# Reshaping an antibody interface with RuvC

The starting design was an antibody Fv modelled against a largely helical face of RuvC, the bacterial endonuclease that resolves Holliday junctions. All structures and effects on binding described here were computed, and none was measured.

RuvC sequence: MTILGIDPGTNTTGFGIITWERNKVNWVASGTIELPEKETLARKLELIYDHVVDLAHTYKPNECAIENVFYSKNVKSALKLGHARAAAMLGALHKAVHISEYSPKDMKMAVVGNGNASKEQVQYMVKMVLGITKEMSFDESDALGLAICRAQRIKAPRASVSSWKAYIKAHPDRVKVK

Starting Fv: VH: QVQLQESGPGLVKPSETLSLTCTVSGFLNILTGVHWVRQAPGKGLEWLGVIFYAGRTYYNTPFTSRLTISVDTSKNQFSLKLSSVTAADTAVYYCARFNVLGLDHWGQGTLVTVSS VL: EIVLTQSPDFQSVTPKEKVTITCRASQSISSFLHWYQQKPDQSPKLLIKHASTLESGIPSRFSGSGSGTDFTLTINSLEAEDAATYYCQQLYDHSLTFGQGTKLEIK

A model of the two together, with the target as the first chain:
């Protein structure tokens, strides 16, 4: 199973891609989408959409985890972030990727065990679990944290026969066969 | 209520393989790491390695050629194998859970003596 | 490898006095340093996590401070039960190290 995490933003959008198989989590790719400050909002949203479509095409994720925006200090910032989220979601949906939304507190609780964790603590845990030694931005680690959060929250689906076979291959340790 | 318990033989002959199991009760997730730490008599704490429930493993450099740490997620059992042991490997062996920001739960430890 | 050097190695202390133990890292580890207490014939016990956060159930006379390379564990009014060996520990990168330990005895 391949999971794409997106930390949306109109200046910088973070992304992270992991695989989760047989209770093993592996880092595949991560980075940032840098949006030129001088571009219009509409052009920035187009760039976010195009990059997410490219990520979905290249890595073929089964799941996309996106940060849920609940509060901002002002309405203008909240609207811009909402637009960036929508562009990212549409990019993933263009490739038929399933979308899940997580609050910052949900991600922090899943990654650190503390819903009020610092970005530094999130990055620390992401790097430790995924074996990453290079420097990374907080946008990148937050995106990977969202992907990890999704991996932790995936439960055995109510399966059709084909879905059950896929689940057994992906999660052999969660299936009791007698 | 998280508990860790080490088990295995207390006596191992030189040149043989030391084998220990740590059984963990309580909730585990993909971010849980189980560390192996040993303490020779009268000495300090020495880290051997860690395995995360997600499968990522890190070893202390001096032990990379002799040490294997593994997990059986169906039994929540973490195993340590240290090959080619000598008297210098005589120690109390601990397993400890890493959850977030430190080794917050420790087993009681098990003494392993390497002697002919 | 990140080396942790504790000071002092040994200290004999009068009850009710303030005790300070230092831990120096060979390179910056941000605040990813933890403190443990080990009494004779017992497993180590986590005292302070992430440089300054007191672990649940640990008495408030224990505190930690520092970041980067220099860290301090403080016992503010030593009690007889605090006689133990104290270790700092880091896991900033992928290799865990302990300090060499500081043994506290009661005079």
């Amino acid at each position: 199973m391949t999971i794409l995490g997106i930390d949306p933003g109109t200046n910088t959008t973070g992304f992270g891609i992991i695989t989760w198989e047989r209770n093993k989590v592996n880092w595949v790719a991560s980075g940032t989408i840098e949006l030129p400050e001088k571009e219009t909002l509409a052009r920035k949203l187009e760039l976010i959409y195009d990059h997410v479509v490219d990520l979905a095409h290249t890595y073929k994720p089964n799941e996309c985890a996106i940060e849920n925006v609940f509060y901002s200090k002002n309405v203008k910032s909240a609207l811009k972030l909402g637009h960036a989220r929508a562009a990212a979601m549409l990019g993933a949906l263009h490739k038929a990727v399933h979308i899940s939304e997580y609050s910052p507190k949900d991600m922090k609780m899943a990654v650190v065990g503390n819903g009020n964790a610092s970005k530094e603590q999130v990055q620390y845990m992401v790097k430790m679990v995924l074996g990453i030694t290079k420097e990374m931005s907080f946008d990148e680690s937050d995106a990977l944290g969202l992907a990890i959060c999704r991996a932790q929250r995936i439960k055995a689906p109510r399966a059709s026969v084909s879905s059950w076979k896929a689940y057994i291959k992906a999660h052999p340790d969660r299936v009791k066969v007698k | 209520q998280v508990q860790l318990q080490e088990s295995g033989p207390g006596l191992v002959k030189p040149s043989e393989t030391l084998s220990l199991t740590c059984t963990v009760s309580g909730f585990l997730n993909i971010l849980t790491g189980v560390h192996w730490v040993r303490q020779a008599p009268g000495k300090g704490l020495e880290w051997l390695g860690v395995i995360f429930y997600a499968g990522r493993t890190y070893y202390n450099t001096p032990f990379t050629s002799r040490l294997t740490i593994s997990v059986d997620t169906s039994k929540n059992q973490f195993s340590l194998k240290l090959s080619s042991v000598t008297a210098a490997d005589t120690a109390v062996y601990y397993c400890a859970r890493f959850n977030v920001l430190g080794l917050d739960h420790w087993g009681q430890g098990t003494l392993v003596t390497v002697s002919s | 490898e990140i080396v942790l050097t504790q000071s002092p190695d040994f200290q004999s202390v009068t009850p009710k006095e303030k005790v300070t133990i230092t831990c120096r890292a060979s390179q910056s580890i941000s605040s990813f340093l933890h403190w443990y207490q080990q009494k004779p014939d017992q497993s180590p016990k986590l005292l302070i996590k992430h440089a300054s956060t007191l672990e649940s159930g640990i008495p408030s006379r224990f505190s930690g401070s520092g970041s980067g390379t220099d860290f301090t564990l403080t016992i503010n009014s030593l009690e007889a039960e605090d006689a133990a060996t104290y270790y700092c520990q880091q896991l900033y990168d992928h290799s865990l190290t302990f300090g060499q330990g500081t043994k506290l005895e009661i005079k």

With each chain numbered sequentially, heavy-chain Leu31, Phe52 and Phe98 covered a hydrophobic patch that included target Val111, Met125, Met128 and Val129. Heavy-chain Ala54, Arg56 and Tyr58 hydrogen-bonded to the target backbone, while light-chain Phe32 and Leu91 met target Tyr124.

## Heavy-chain I30N + V100I, light-chain H50G

This candidate scored below the starting design and could not be placed reliably. Heavy-chain Ile30 had rested against target Ile148 and Gln152, and light-chain His50 against target Gln121. Polar asparagine and side-chain-free glycine may both have sacrificed packing.

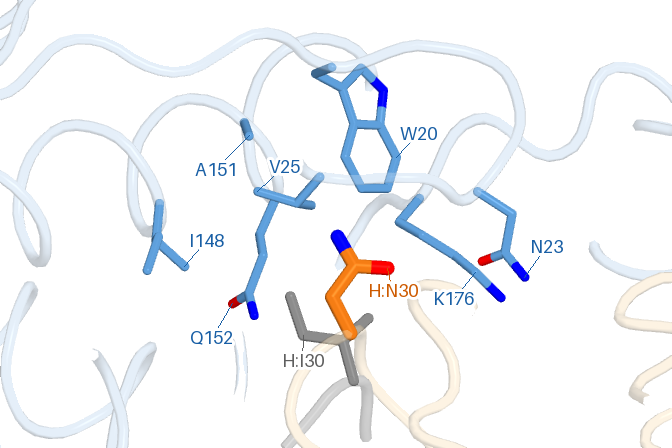
Heavy-chain I30N near target Ile148 and Gln152, with the old side chain gray, the new one orange and target residues blue. Only one of the repeated predictions is pictured each time, with dashes for its possible hydrogen bonds; the description keeps to bonds found in a majority of the models.

## Heavy-chain L31H + Y53V + F98R

Predicted affinity fell sharply, and no dependable complex emerged. Heavy-chain Leu31 had touched target Val111, Val129 and Ile148, and Phe98 had touched target Tyr124 and Met125. Polar histidine and charged arginine probably suited this greasy surface poorly.

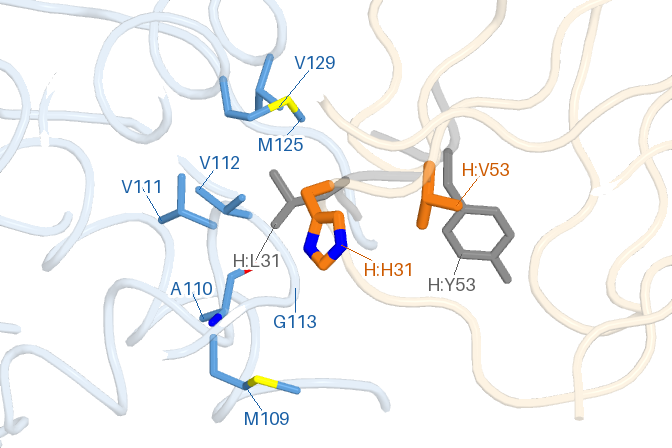
Heavy-chain L31H + Y53V, with target Val111, Met125 and Val129.

## Heavy-chain V100W, light-chain F32I

The modelled interaction got weaker. Tryptophan kept valine's contact with target Val112 and added Gln121, but isoleucine only grazed target Tyr124, where phenylalanine had rested. Losing that aromatic pairing may have outweighed the gain.

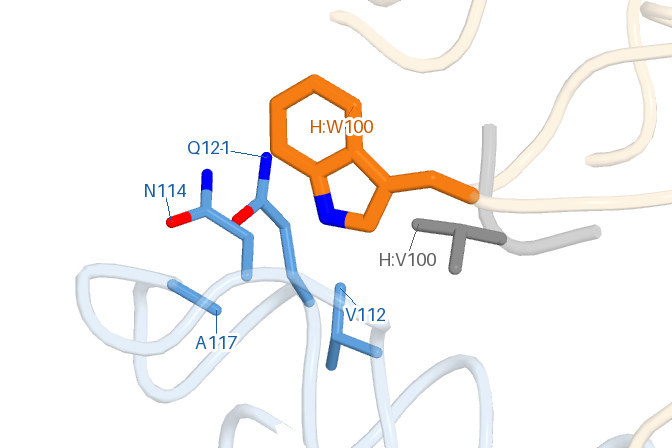
Heavy-chain V100W near target Val112 and Gln121, with the old binder overlaid on the new pose.

## Heavy-chain L31N + A54E + R56T + V100L

These replacements scored far below the current lead, still the starting design, and left the binding geometry uncertain. Asparagine may have forfeited leucine's hydrophobic contacts, and threonine may have been too short to reproduce arginine's bond to the backbone of target Leu130.

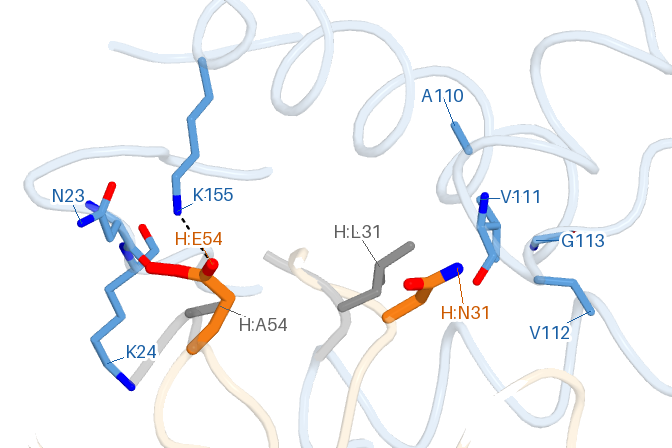
Heavy-chain L31N + A54E, with target Asn23, Lys24 and Val111.

## Heavy-chain R56L + F98W, light-chain S30Y

Predicted affinity dropped steeply. Leucine's side chain could not donate arginine's hydrogen bond, and tryptophan might have crowded target Tyr124 and Met125. Light-chain Ser30 had no stable contact to lose. Without a trustworthy pose, the cause remained uncertain.

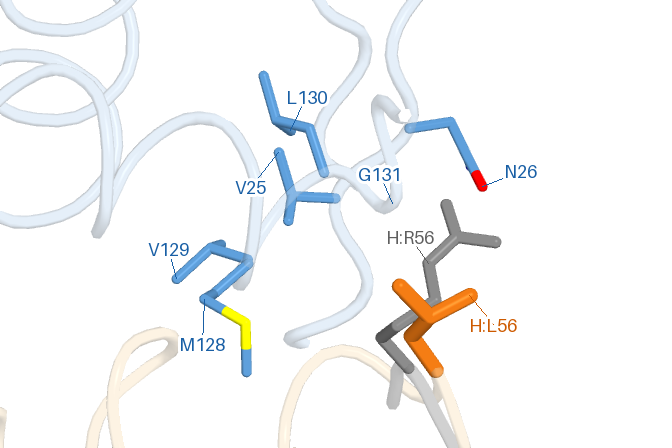
Heavy-chain R56L near target Val129, Leu130 and Gly131.

## Heavy-chain N29D + I30V + L101I

The candidate scored below the current lead. Aspartate lost asparagine's hydrogen bond to target Gln152, and the shorter valine exchanged target Ile148 for Trp20. Closer contact between the new isoleucine and target Gln121 apparently did not compensate.

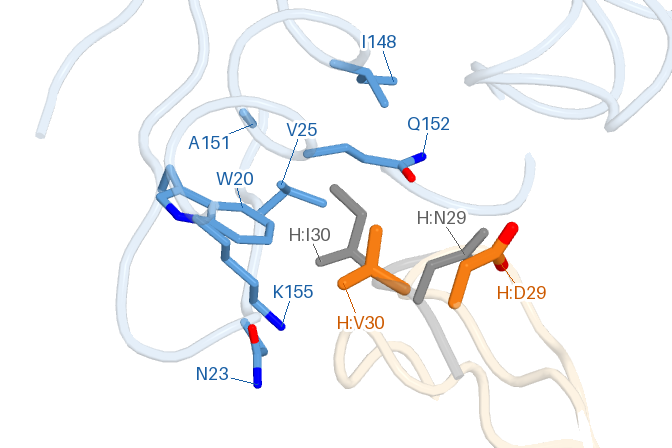
Heavy-chain N29D + I30V beside target Trp20, Ile148 and Gln152.

## Heavy-chain R56M + Y58Q, light-chain D93M

The modelled interaction became much weaker, with no well-defined placement. Heavy-chain Arg56 and Tyr58 had together bonded to the backbone of target Met128, Leu130 and Gly131, so replacing both plausibly loosened this edge. Light-chain Asp93 had only brushed the target.

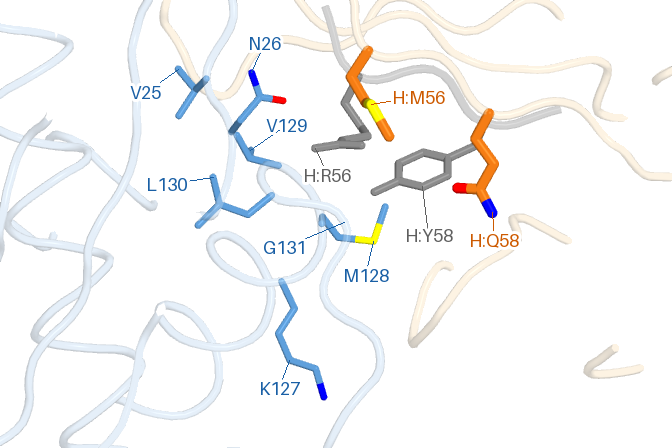
Heavy-chain R56M + Y58Q overlaid on the earlier pose, near target Met128, Leu130 and Gly131.

## Heavy-chain R56L + Y58R, light-chain L91N

Predicted affinity fell. Both heavy-chain positions lost their bonds to the target backbone: leucine leaned on target Val129, while arginine hardly reached the surface. The light-chain asparagine added a hydrogen bond to target Tyr124 but gave up contact with Met128.

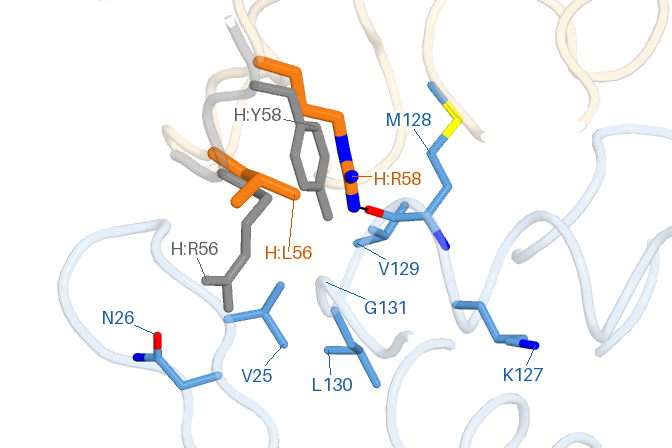
Heavy-chain R56L + Y58R beside target Met128, Val129 and Gly131.

## Heavy-chain I30M

This single replacement raised predicted affinity and became the current lead. Isoleucine had touched target Ile148 and Gln152, whereas methionine reached target Trp20, Val25, Ala151 and Gln152. Its longer, flexible side chain probably spanned the space between strands and helix better.

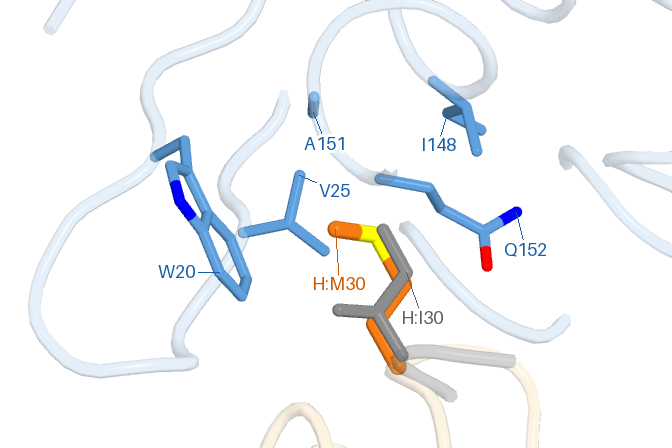
Heavy-chain I30M among target Trp20, Val25, Ile148, Ala151 and Gln152.

## Heavy-chain R56Y + Y58V + F98Y, light-chain F32L

The combination scored far below the new lead and yielded no reliable structure. Valine lacked the hydroxyl that had bonded to the backbone of target Met128, and leucine removed an aromatic ring beside target Tyr124. Either loss could have contributed.

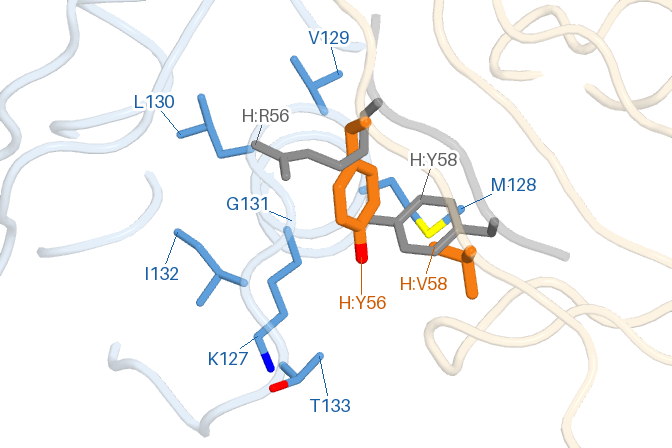
Heavy-chain R56Y + Y58V near target Met128, Leu130 and Gly131.

## Heavy-chain L31M, light-chain F32Y + L91V

The modelled interaction got stronger, and all three replacements were carried forward. Methionine preserved leucine's contacts with target Val111, Met125, Val129 and Ile148. Tyrosine stayed against target Tyr124, to which valine kept a backbone hydrogen bond. Several other contacts disappeared, including those between light-chain His50 and target Gln121, so the contacts did not explain the improvement.

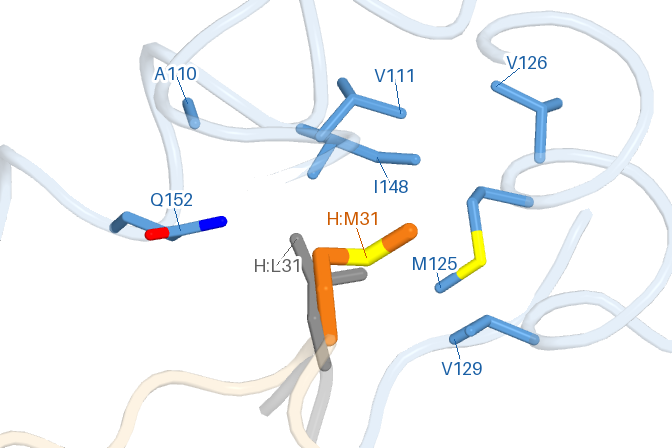
Heavy-chain L31M among target Val111, Met125, Val129 and Ile148.

## Heavy-chain R56Q

Predicted affinity was essentially unchanged, and the current lead stood. Glutamine still lay against target Val129 and Gly131 but lost arginine's bonds to the backbone of target Val129 and Leu130. Those bonds therefore seemed dispensable here, which cast doubt on their role in earlier losses.

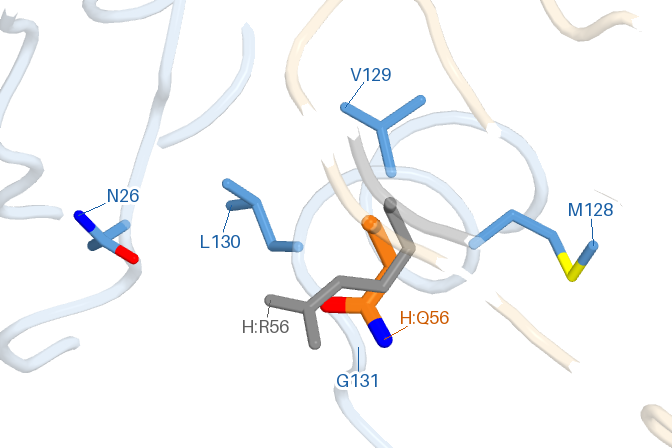
Heavy-chain R56Q beside target Val129, Leu130 and Gly131.

## Heavy-chain G55Q, light-chain H94R

This pair scored above the current lead and replaced it. Where glycine had scarcely met the target, glutamine bonded to the backbone of target Arg22. Arginine retained histidine's contact with target Met128 and added bonds to the backbone of target Lys127 and Ile132. Long hydrogen-bond donors plausibly suited these exposed carbonyls, although neither replacement was tested alone.

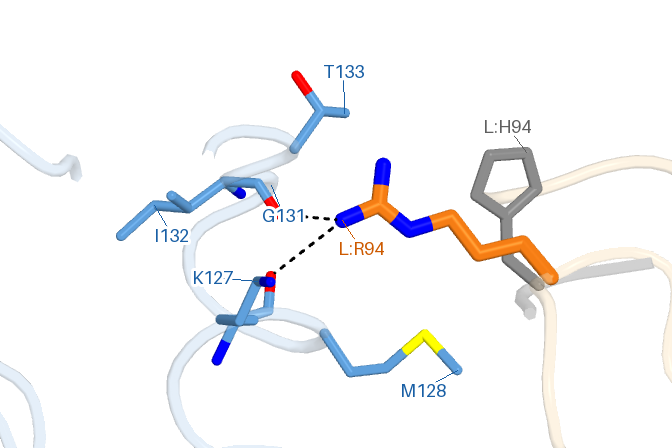
Light-chain H94R beside target Lys127, Met128 and Ile132.

## Heavy-chain M31L + F52Y + Y58R, light-chain V91F

A large fall in predicted affinity followed. Leucine lost methionine's contact with target Met125, and arginine lost both the packing and the hydrogen bond that tyrosine had made with target Met128. The new aromatic residues kept their predecessors' partners, making them less obvious causes.

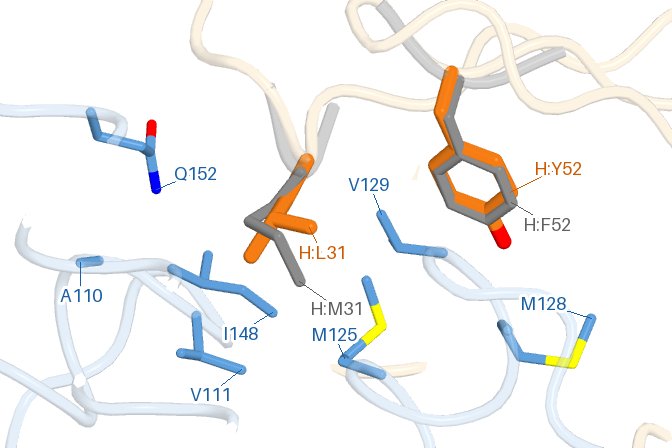
Heavy-chain M31L + F52Y near target Met125, Met128 and Val129, with the old binder overlaid on the new pose.

## Heavy-chain A54L

The replacement weakened the modelled interaction. Alanine had touched target Val25, and leucine additionally reached target Trp20, Asn23 and Val129, but heavy-chain Met30 lost a contact it had by then made with target Ile148. The extra bulk may have disturbed neighbouring packing.

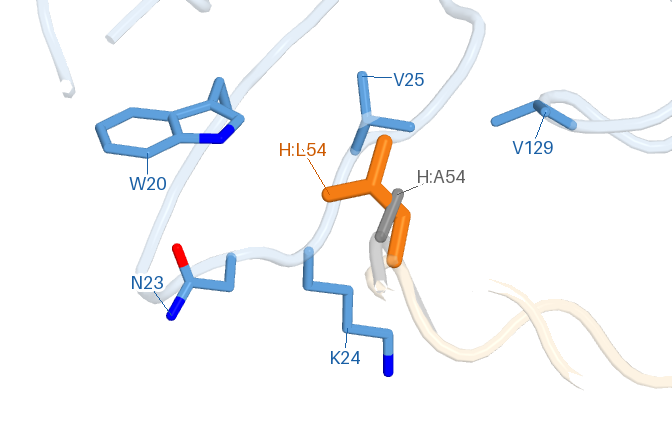
Heavy-chain A54L among target Trp20, Asn23, Val25 and Val129.

## Heavy-chain Y58L + N99V + V100F + L101F

This candidate scored far below the current lead. Leucine and valine removed hydrogen bonds to the backbone of target Met128 and Val112, respectively. Both phenylalanines found contacts, but light-chain Arg94 lost its hold on target Lys127, Met128 and Ile132, suggesting a wider shift in the interface.

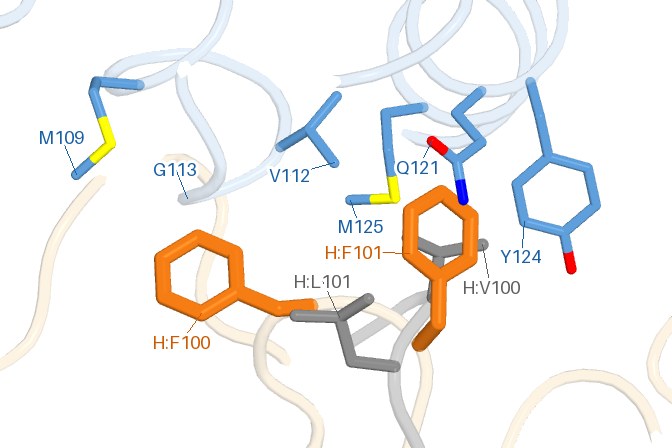
Heavy-chain V100F + L101F near target Val112, Tyr124 and Met125, with the old binder overlaid on the new pose.

## Heavy-chain N29S + M30L + R56Q, light-chain L96F

Predicted affinity rose, and the candidate became the current lead. Compared with methionine, heavy-chain Leu30 traded target Trp20 and Ile148 for Asn23 and Lys155, and its backbone bonded to target Gln152, which serine only skimmed. Light-chain Phe96 reached target Met128, where leucine had made little contact of any kind.

Glutamine again gave up arginine's hydrogen bonds, while the backbones of heavy-chain Leu28 and Ala54 gained bonds to target Lys155 and Val25, respectively. The loops may have settled more favourably, but no single replacement could be credited.

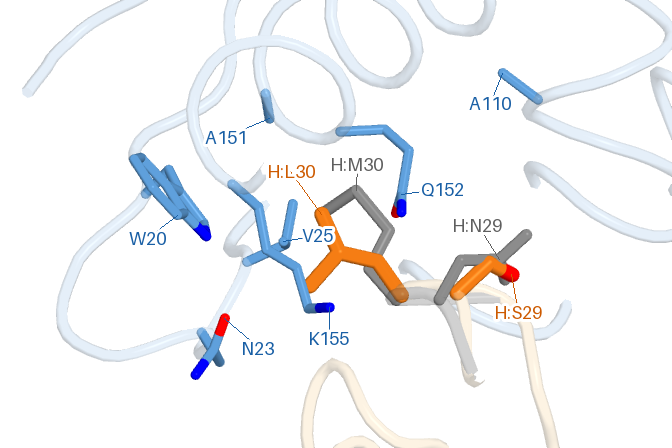
Heavy-chain N29S + M30L near target Val25, Gln152 and Lys155, with the old binder overlaid on the new pose.

## The accumulated replacements

That last candidate was the best overall, scoring far above the start with a confidently predicted interface. It carried heavy-chain N29S + I30L + L31M + G55Q + R56Q and light-chain F32Y + L91V + H94R + L96F.

Final Fv: VH: QVQLQESGPGLVKPSETLSLTCTVSGFLSLMTGVHWVRQAPGKGLEWLGVIFYAQQTYYNTPFTSRLTISVDTSKNQFSLKLSSVTAADTAVYYCARFNVLGLDHWGQGTLVTVSS VL: EIVLTQSPDFQSVTPKEKVTITCRASQSISSYLHWYQQKPDQSPKLLIKHASTLESGIPSRFSGSGSGTDFTLTINSLEAEDAATYYCQQVYDRSFTFGQGTKLEIK

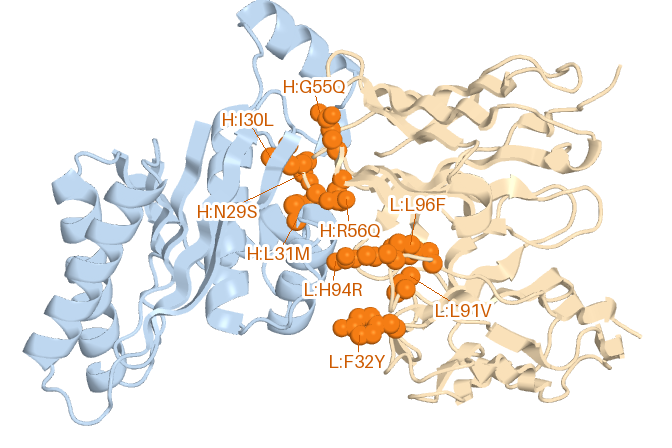
The final complex, with RuvC pale blue, the Fv pale orange and side chains that differ from the start as orange spheres.

## What RuvC asked of a binder

The predictions favoured a hydrophobic centre: heavy-chain Met31, Phe52, Phe98 and Val100 and light-chain Phe96 over the patch around target Met125, Met128 and Val129. They also favoured methionine or leucine at heavy-chain position 30, reaching target Val25 and Ala151, and an aromatic ring at light-chain position 32 beside target Tyr124.

Around that centre, the higher-scoring designs donated hydrogen bonds to the target backbone from heavy-chain Gln55 and Tyr58 and light-chain Arg94. Heavy-chain position 56 tolerated either arginine or glutamine.

The clearest thing to avoid was bulk at heavy-chain position 54, where leucine alone lowered predicted affinity. Candidates also scored lower whenever they made heavy-chain position 30 or 31 polar, replaced heavy-chain Tyr58 or Phe98, or enlarged heavy-chain Val100, although those replacements always came with others.